The target is a nucleotidyl transferase AbiEii/AbiGii toxin family protein from Bacteria candidate phyla.

Target sequence: MEQSKTADGIKIDSLLDIAVNKTFTIYQKPRGRDFIDLYLIIKEKEWSFTDLRKKARSKFETHMDPLQMAKQLLEADIVVDYPRMLLPLEPKIWQDFWKQEAAKLKNEALV

Starting nanobody binder, numbered sequentially along the chain: QVQLVESGGGLVQAGGSLRLSCAASGSTSSFNRMGWYRQAPGKERELVAAIILDRLTIYADSVKGRFTISRDNAKNTVYLQMNSLKPEDTAVYYCNFRPLFPDDYDSDENPYWGKGTPVTVSS

This is the structural model for those sequences.
Amino acid sequence: MEQSKTADGIKIDSLLDIAVNKTFTIYQKPRGRDFIDLYLIIKEKEWSFTDLRKKARSKFETHMDPLQMAKQLLEADIVVDYPRMLLPLEPKIWQDFWKQEAAKLKNEALV
Amino acid sequence: QVQLVESGGGLVQAGGSLRLSCAASGSTSSFNRMGWYRQAPGKERELVAAIILDRLTIYADSVKGRFTISRDNAKNTVYLQMNSLKPEDTAVYYCNFRPLFPDDYDSDENPYWGKGTPVTVSS
């Protein structure tokens, strides 16, 4: 992370690092909480999953195949291990979000 | 480790307004959810409104359009503006704080509660 000088700036830098780490975790071996957590961060900050994937590739020096990522994102519909201590969102809300992101990745692979 | 102080409750006529405040202090996490639950006599505690991080908000259906949750990040304080109050809103209102993205996911069931502030809405 490049330097940040303010408490709000430090908080924002830390949140981006959390989001980038969770993007990579989803590629490797996601948990239900990872889908929920990253969904919340993306919605709060209006960050792009595409940009998060680019940052994760750079940070972890690992190519993340778009079709493999799409496969991982579809796991959001079948995970059952998400914690109840998170905000009581209807699971369909974040599951549908990740399904849509998976579709975008499949379309990227067709182009 | 986190202390929550509610204020702003009281007695109000139906159709009136109240603003609740909850200040969090102590070992607060940088990323958290804060919110309001309420419990009427003989009922279970229910979610009223929550704010996740800075801006994402969730409301119970029974309060949508009447209540607004907001927060001041610099003060770790959450507010509940309650408009168009009804006798059915009579309850003890509890502030809730929950860390997000905990360093140790094995301890992710760690919510904090305030003492509650009573709200009575008379007809």

Every structure here, and every gain, loss or tie, is computed rather than measured.

What happens when the binder has lysine in place of Arg33, isoleucine in place of Leu56 and glutamate in place of Tyr105? Its Arg33 rests on target Leu87, and its Leu56 makes a backbone hydrogen bond to target Glu44. Tyr105 hydrogen-bonds to target Lys22 and lies against target Arg31 and Arg33.

Result: Predicted affinity increases, and this mutant becomes the reference, the design on which later mutants are built and against which they are judged. Ile56 meets target Leu40, Lys43 and Glu44, Lys33 grazes target Leu86 and Pro88, and Glu105 has no lasting partner. The broader packing at 56 may help, though no mutation is tested alone.

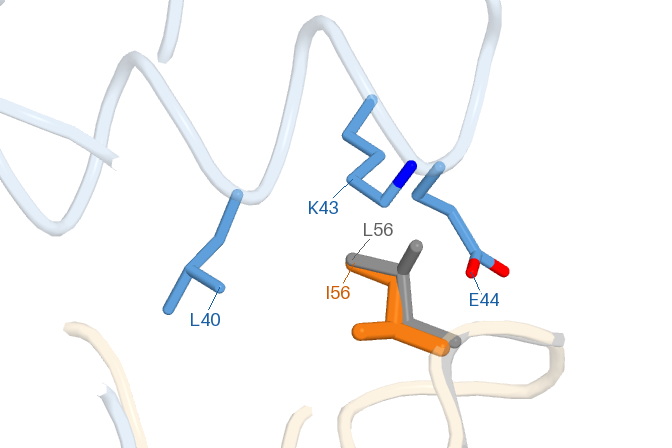
Isoleucine (orange) in place of Leu56 (gray), with target Leu40, Lys43 and Glu44 (blue). These views use one predicted model apiece and draw its polar contacts as dashes; a bond that most other predictions lack is treated as absent in the text.

How does the binder fare with arginine in place of Asp54, threonine in place of Arg55 and proline in place of Ile56? Asp54 and Arg55 both hydrogen-bond to target Glu44 and form salt bridges with target Lys11 and Glu46, respectively. Ile56 touches target Leu40, Lys43 and Glu44.

Result: The mutant ranks lower and docks differently. Arg54 pairs with target Glu44, Thr55 meets target Leu40, and Pro56 meets target Pro88. Reversing a charge while constraining the backbone with proline may disturb how this loop, CDR2, sits.

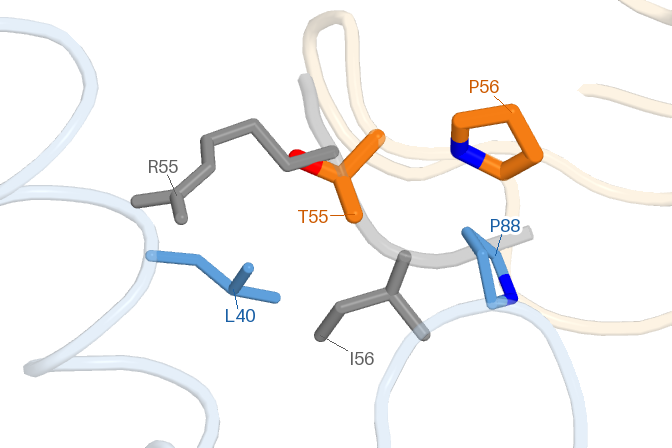
Threonine in place of Arg55 and proline in place of Ile56, with target Leu40 and Pro88, the old binder overlaid on the new pose.

What about glutamate in place of Asp54, methionine in place of Arg55 and lysine in place of Arg98? The first two binder residues engage target Lys11, Glu44 and Glu46 between them, while Arg98 leans on target Leu86.

Result: Predicted affinity decreases sharply, and the binder cannot be placed reliably. Methionine cannot reproduce the polar side-chain bonds of Arg55, which may contribute.

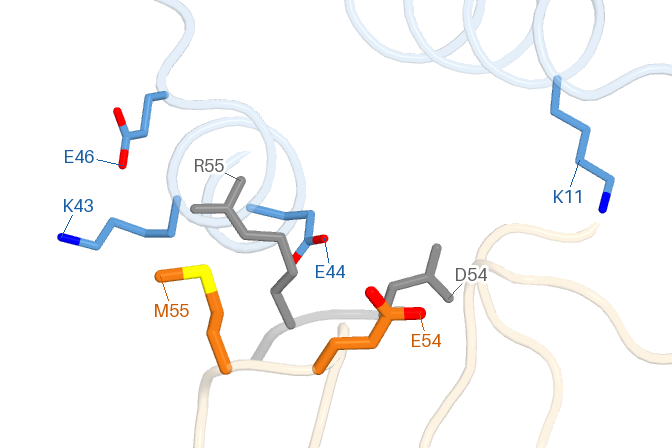
Methionine in place of Arg55 and glutamate in place of Asp54, with target Lys11, Glu44 and Glu46.

What follows from glutamine in place of Ser30, tryptophan in place of Phe31 and arginine in place of Ile56? Binder Ser30 brushes target Lys11, Phe31 sits against target Lys11, Leu15 and Ile18, and Ile56 covers target Leu40, Lys43 and Glu44.

Result: This mutant ranks far lower, with no dependable binding geometry. Tryptophan may be too large for the patch under Phe31, or arginine may suit position 56 less than a compact hydrophobic residue does.

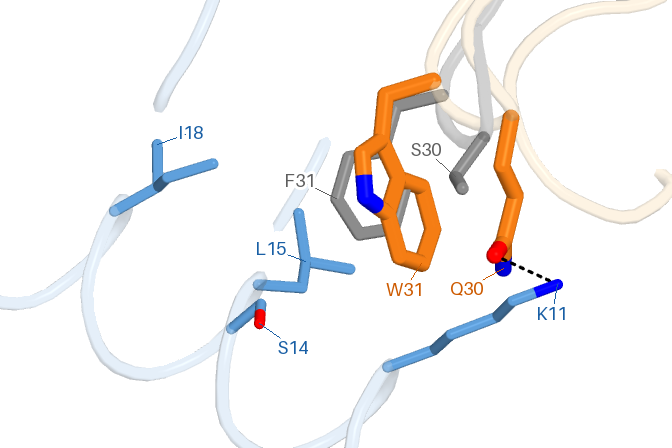
Tryptophan in place of Phe31 and glutamine in place of Ser30, with target Lys11, Leu15 and Ile18.

What is the effect of glutamate in place of both Asp54 and Asp108, with isoleucine in place of Pro111? Of these binder residues, only Asp54 has steady partners, target Lys11 and Glu44.

Result: Predicted affinity is about unchanged, and the reference stays. Glu54 keeps the salt bridge and backbone hydrogen bond, Glu108 remains free, and Ile111 reaches target Leu86. Either acid seems acceptable at 54, suggesting that the earlier loss with Glu54 involves Met55 or Lys98.

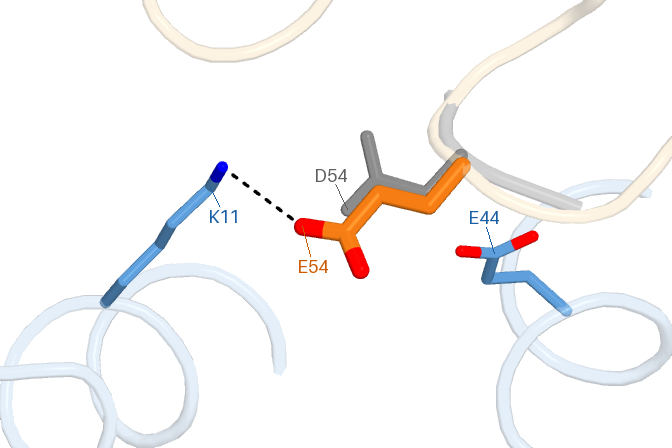
Glutamate in place of Asp54, with target Lys11 and Glu44.

How does the binder respond to lysine in place of Leu53, asparagine in place of Arg55 and glutamine in place of Asp108? Leu53 lies against target Glu44, Arg55 bonds to target Glu44 and Glu46, and Asp108 has no regular partner.

Result: Predicted affinity decreases greatly, and the docking is uncertain. One possible cost is putting lysine's charge where leucine supplies nonpolar packing.

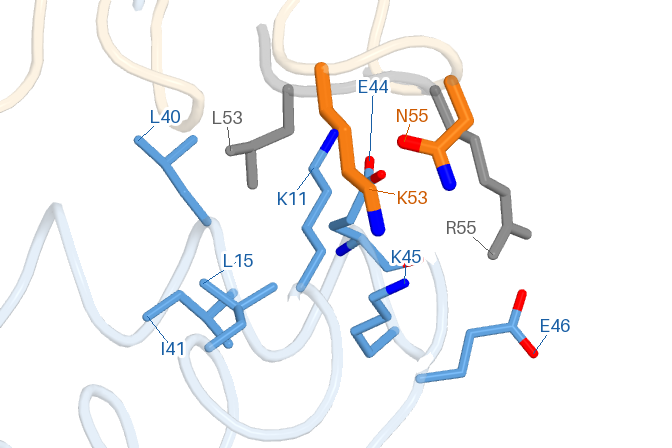
Lysine in place of Leu53 and asparagine in place of Arg55, overlaid on the earlier pose beside target Leu40, Glu44 and Glu46.

What comes of arginine in place of Leu100 and tyrosine in place of Phe101? Binder Leu100 makes no persistent contact, whereas Phe101 nestles among target Leu15, Ile18, Asp37 and Ile41.

Result: The mutant ranks much lower and yields no trustworthy complex. Tyrosine's hydroxyl may be costly to bury in this mostly hydrophobic site, although the new charge at 100 could also be responsible.

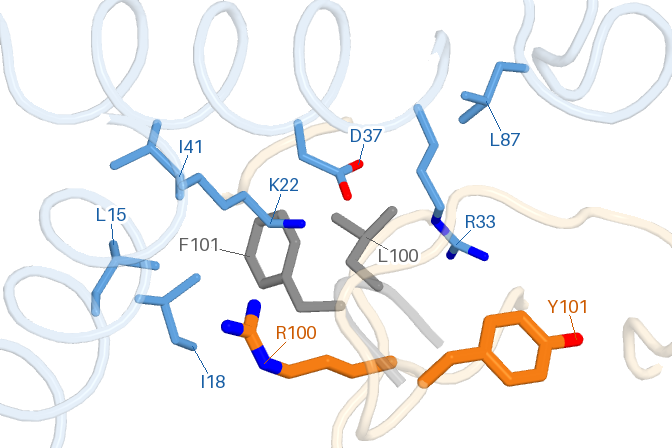
Tyrosine in place of Phe101 and arginine in place of Leu100, overlaid on the earlier pose beside target Leu15, Ile18, Asp37 and Ile41.

What about serine in place of Arg55 and valine in place of Pro102? Binder Arg55 bonds to target Glu44 and Glu46, and Pro102 rests against target Arg33.

Result: Predicted affinity increases, and both mutations enter the reference. Ser55 gives up the salt bridge but hydrogen-bonds to target Glu44 through both backbone and side chain, while Val102 makes a backbone hydrogen bond to target Arg33. Elsewhere, binder Leu53, Asp103 and Asp108 gain target Leu40, Arg31 and Pro83, respectively, and Arg98 loses target Leu86. Serine's short hydroxyl may suit the glutamate, and removing proline may let CDR3 settle, but their shares cannot be separated.

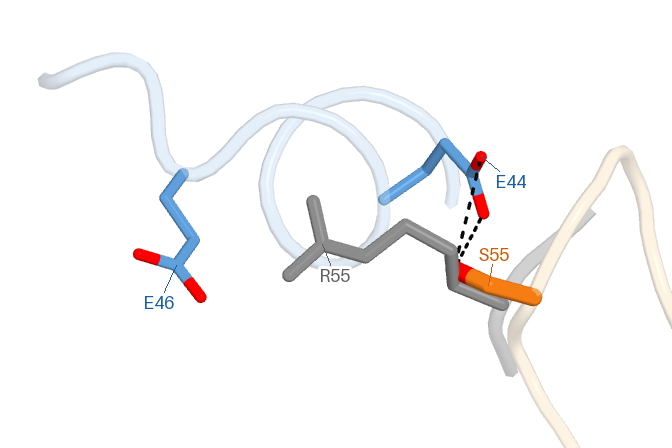
Serine in place of Arg55, with target Glu44 and Glu46.

Where does a mutant rank with phenylalanine in place of Leu53, leucine in place of Phe101 and glutamate in place of Asp103? Binder Leu53 touches target Leu40 and Glu44, Phe101 occupies the site around target Ile18 and Ile41, and Asp103 forms salt bridges with target Arg31 and Arg33.

Result: It ranks far lower, without a convincing placement. Each mutation preserves hydrophobicity or charge, so size and shape probably matter at one or more of these positions.

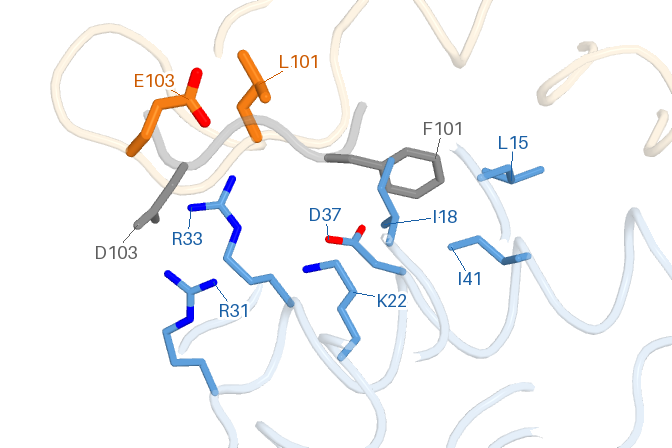
Leucine in place of Phe101 and glutamate in place of Asp103, overlaid on the earlier pose beside target Ile18, Arg31, Arg33 and Ile41.

What happens with histidine in place of Asp54, tyrosine in place of Ser55 and serine in place of Ile58? Binder Asp54 and Ser55 hydrogen-bond to target Glu44, and Ile58 lies on target Pro88 and Leu89.

Result: Predicted affinity decreases steeply, leaving the new contacts unresolved. The mutant may lose both the polar fit around the glutamate and hydrophobic cover for the target loop.

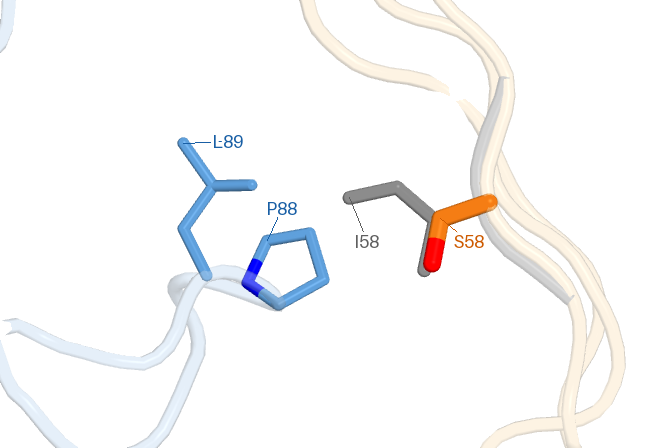
Serine in place of Ile58, overlaid on the earlier pose beside target Pro88 and Leu89.

What do tryptophan in place of Val102 and glutamine in place of Asp108 do? Both binder residues engage target Arg33, Val102 by a backbone hydrogen bond and Asp108 by a salt bridge. Asp108 also touches target Pro83.

Result: The mutant ranks much lower, and no clear binding mode emerges. Tryptophan may crowd CDR3, while glutamine removes a charge that complements the arginine.

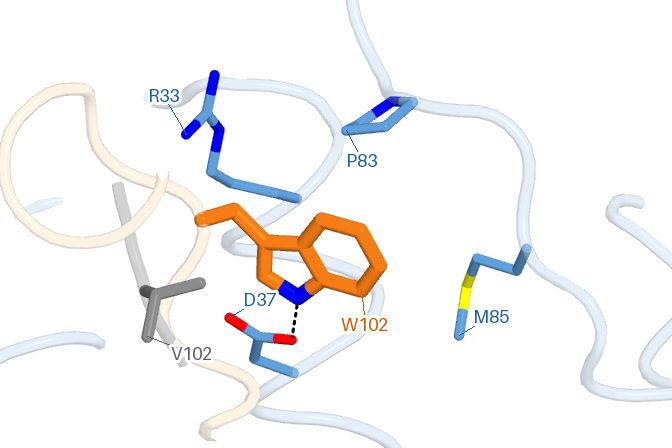
Tryptophan in place of Val102, with target Arg33, Asp37, Pro83 and Met85.

How about phenylalanine in place of Ser55 and leucine in place of Val102? These binder residues hydrogen-bond to target Glu44 and Arg33, respectively.

Result: A large decrease in predicted affinity follows, with the binder's position in doubt. Phenylalanine lacks the side-chain hydrogen bonding that serine and arginine both offer at 55, a plausible cause, though leucine's extra bulk may also count.

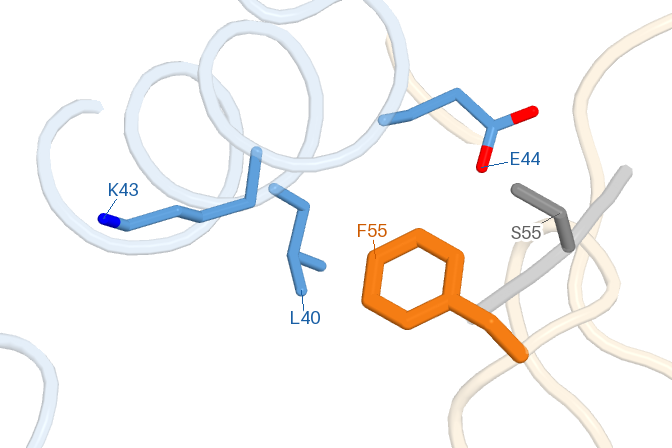
Phenylalanine in place of Ser55, with target Leu40, Lys43 and Glu44.

What follows from isoleucine in place of Asp54, asparagine in place of Ser55 and leucine in place of Ile58? The first two binder residues hydrogen-bond to target Glu44, and the third contacts target Pro88 and Leu89.

Result: This mutant ranks far lower. Ile54 merely rests against target Glu44, Asn55 hardly reaches it, and Leu58 keeps only target Pro88. The lost hydrogen bonds are a likely cause, and removing the like charge beside the glutamate evidently does not compensate.

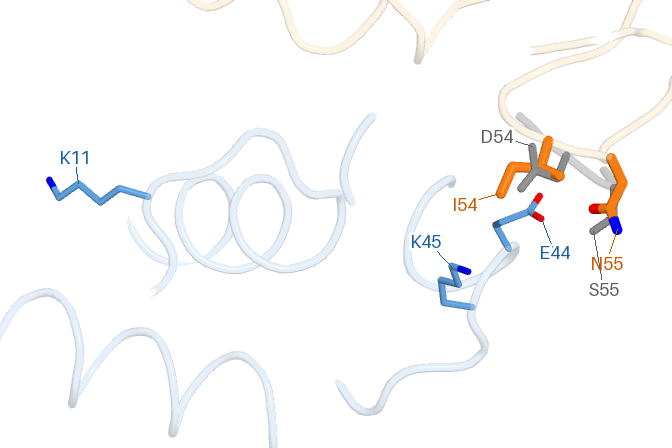
Isoleucine in place of Asp54 and asparagine in place of Ser55, with target Lys11, Glu44 and Lys45.

How does the binder fare with tyrosine in place of Ile56 and glutamate in place of both Ile58 and Asp103? Ile56 meets target Leu40, Lys43 and Glu44, Ile58 meets target Pro88 and Leu89, and Asp103 pairs with target Arg31 and Arg33.

Result: Predicted affinity decreases heavily, and the complex is too uncertain to interpret. A charge at 58 would face nonpolar residues, one of several possible penalties.

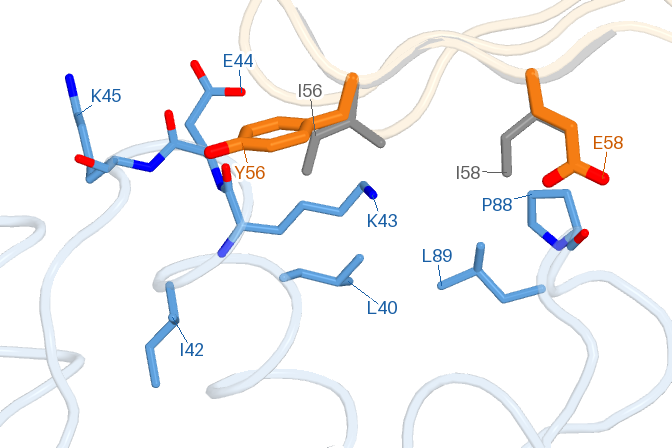
Tyrosine in place of Ile56 and glutamate in place of Ile58, overlaid on the earlier pose beside target Lys43, Glu44, Pro88 and Leu89.

What is the effect of isoleucine in place of Phe31 and tyrosine in place of Leu53? Binder Phe31 covers target Lys11, Leu15 and Ile18, and Leu53 adjoins target Leu40 and Glu44.

Result: The mutant ranks far lower and has no reliable orientation. Branched isoleucine may substitute poorly for a flat ring, or tyrosine may overfill leucine's space.

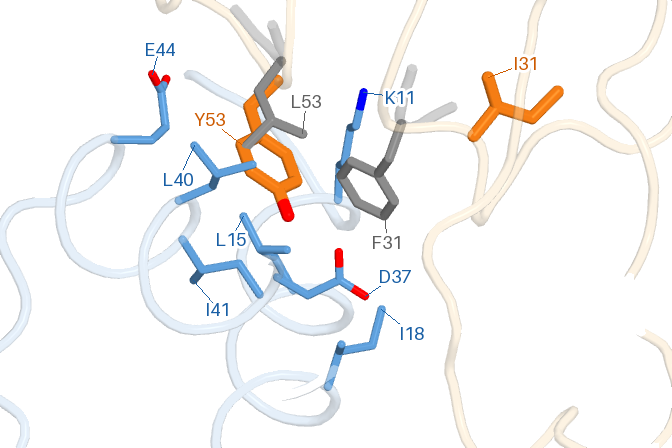
Tyrosine in place of Leu53 and isoleucine in place of Phe31, with target Leu15, Ile18, Leu40 and Glu44.

What comes of glutamine in place of Ser55, threonine in place of Asp103 and glycine in place of Asp104? Binder Ser55 bonds to target Glu44, Asp103 pairs with target Arg31 and Arg33, and Asp104 skims the latter.

Result: Predicted affinity decreases sharply, with no credible docking. Removing two acids near the target's arginines may weaken attraction, and glutamine may miss serine's hydrogen-bond geometry.

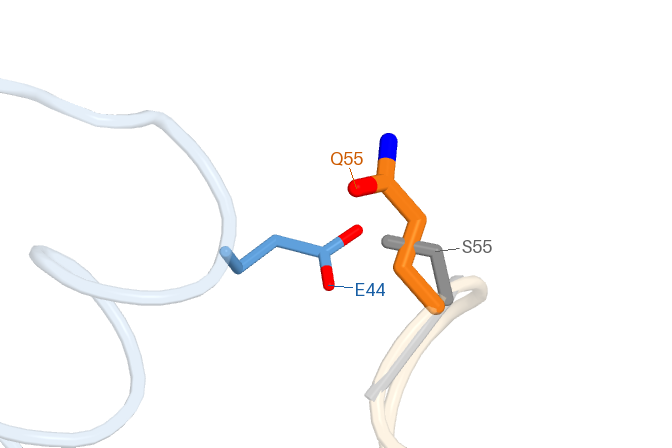
Glutamine in place of Ser55, with target Glu44.

What happens with isoleucine in place of Lys33, valine in place of Ile58 and glutamine in place of Arg98? Binder Lys33 touches target Pro88, Ile58 lies on target Pro88 and Leu89, and Arg98 grazes target Pro83.

Result: The mutant ranks higher and becomes the reference. Ile33 keeps target Pro88, Val58 only brushes its old partners, and Gln98 lies against target Met85 while hydrogen-bonding to the backbone of target Leu86. Binder Ala50 and Ile52 gain target Pro88, and Ile52 also gains target Leu89. Shedding two long, positive side chains may let this largely hydrophobic loop fit more snugly. That may outweigh the losses, since Ile56 leaves target Leu40 and binder Asp103 and Asp108 each give up a salt bridge.

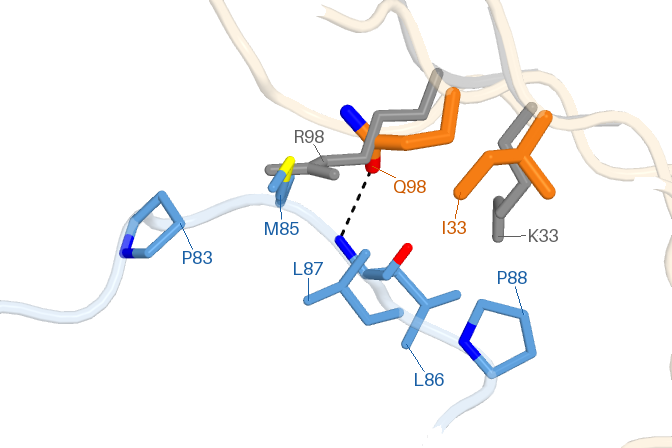
Isoleucine in place of Lys33 and glutamine in place of Arg98, with target Met85, Leu86 and Pro88.

What about leucine in place of Ile56 and valine in place of Pro111? Binder Ile56 contacts target Lys43 and Glu44, and Pro111 now rests on target Leu86.

Result: Predicted affinity decreases. Leu56 adds contact with target Leu40 and a backbone hydrogen bond to target Glu44, but Val111 only skims target Arg84 and Leu86. Binder Asp54 loses its hydrogen bond to target Glu44, Leu100 leaves target Met85, and Glu109 loses its salt bridge with target Arg33. These scattered losses seem to outweigh the local gain.

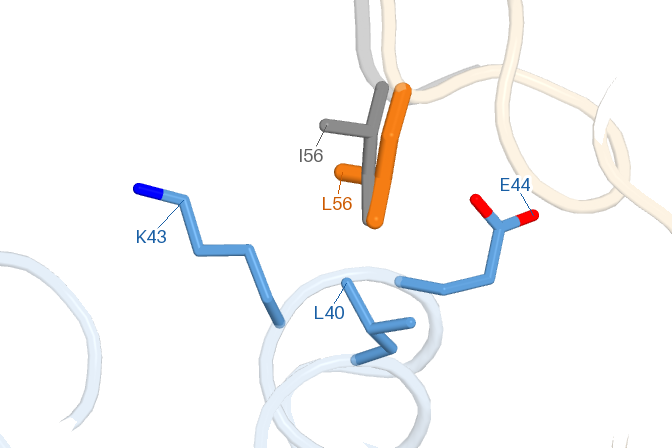
Leucine in place of Ile56, with target Leu40, Lys43 and Glu44.

The best design overall is the mutant that introduces Ile33, Val58 and Gln98 while inheriting Ser55, Ile56, Val102 and Glu105. It ranks far higher than the starting nanobody, and its interface is predicted with confidence.

Final sequence: QVQLVESGGGLVQAGGSLRLSCAASGSTSSFNIMGWYRQAPGKERELVAAIILDSITVYADSVKGRFTISRDNAKNTVYLQMNSLKPEDTAVYYCNFQPLFVDDEDSDENPYWGKGTPVTVSS

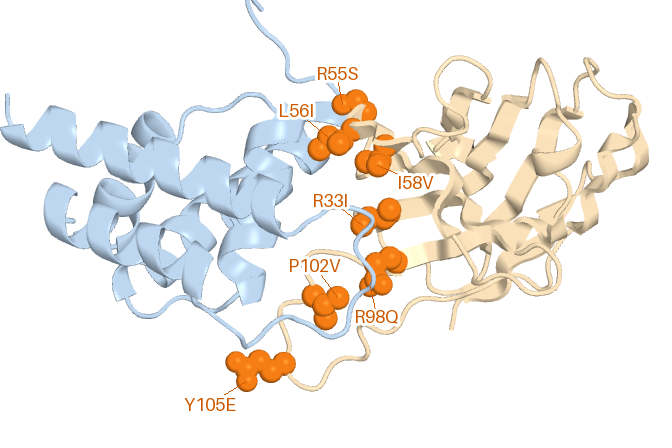
The final complex, with the target pale blue, the binder pale orange and side chains that differ from the start as orange spheres.

Against the target's helices, the predictions favor phenylalanine at binder positions 31 and 101, both covering target Leu15 and Ile18. Around target Glu44, they favor leucine at 53, an acid at 54 that can pair with target Lys11, a hydrogen-bonding serine at 55 and isoleucine at 56.

Along the target loop from Met85 to Leu89, they favor an uncharged, mostly hydrophobic surface. Binder Ile33, Ala50, Ile52, Leu100 and Pro111 supply it alongside framework Tyr37, Leu47 and Trp113, and Gln98 adds a hydrogen bond. Acids in CDR3 complement target Arg31 and Arg33, a role that Glu105 and Glu109 fill in the final design.

The predictions disfavor replacing either phenylalanine, putting aromatic residues at 53 or 55, removing the acid at 54, making 58 polar or enlarging 102 beyond valine. Because every mutant combines mutations, these are patterns across designs rather than isolated effects.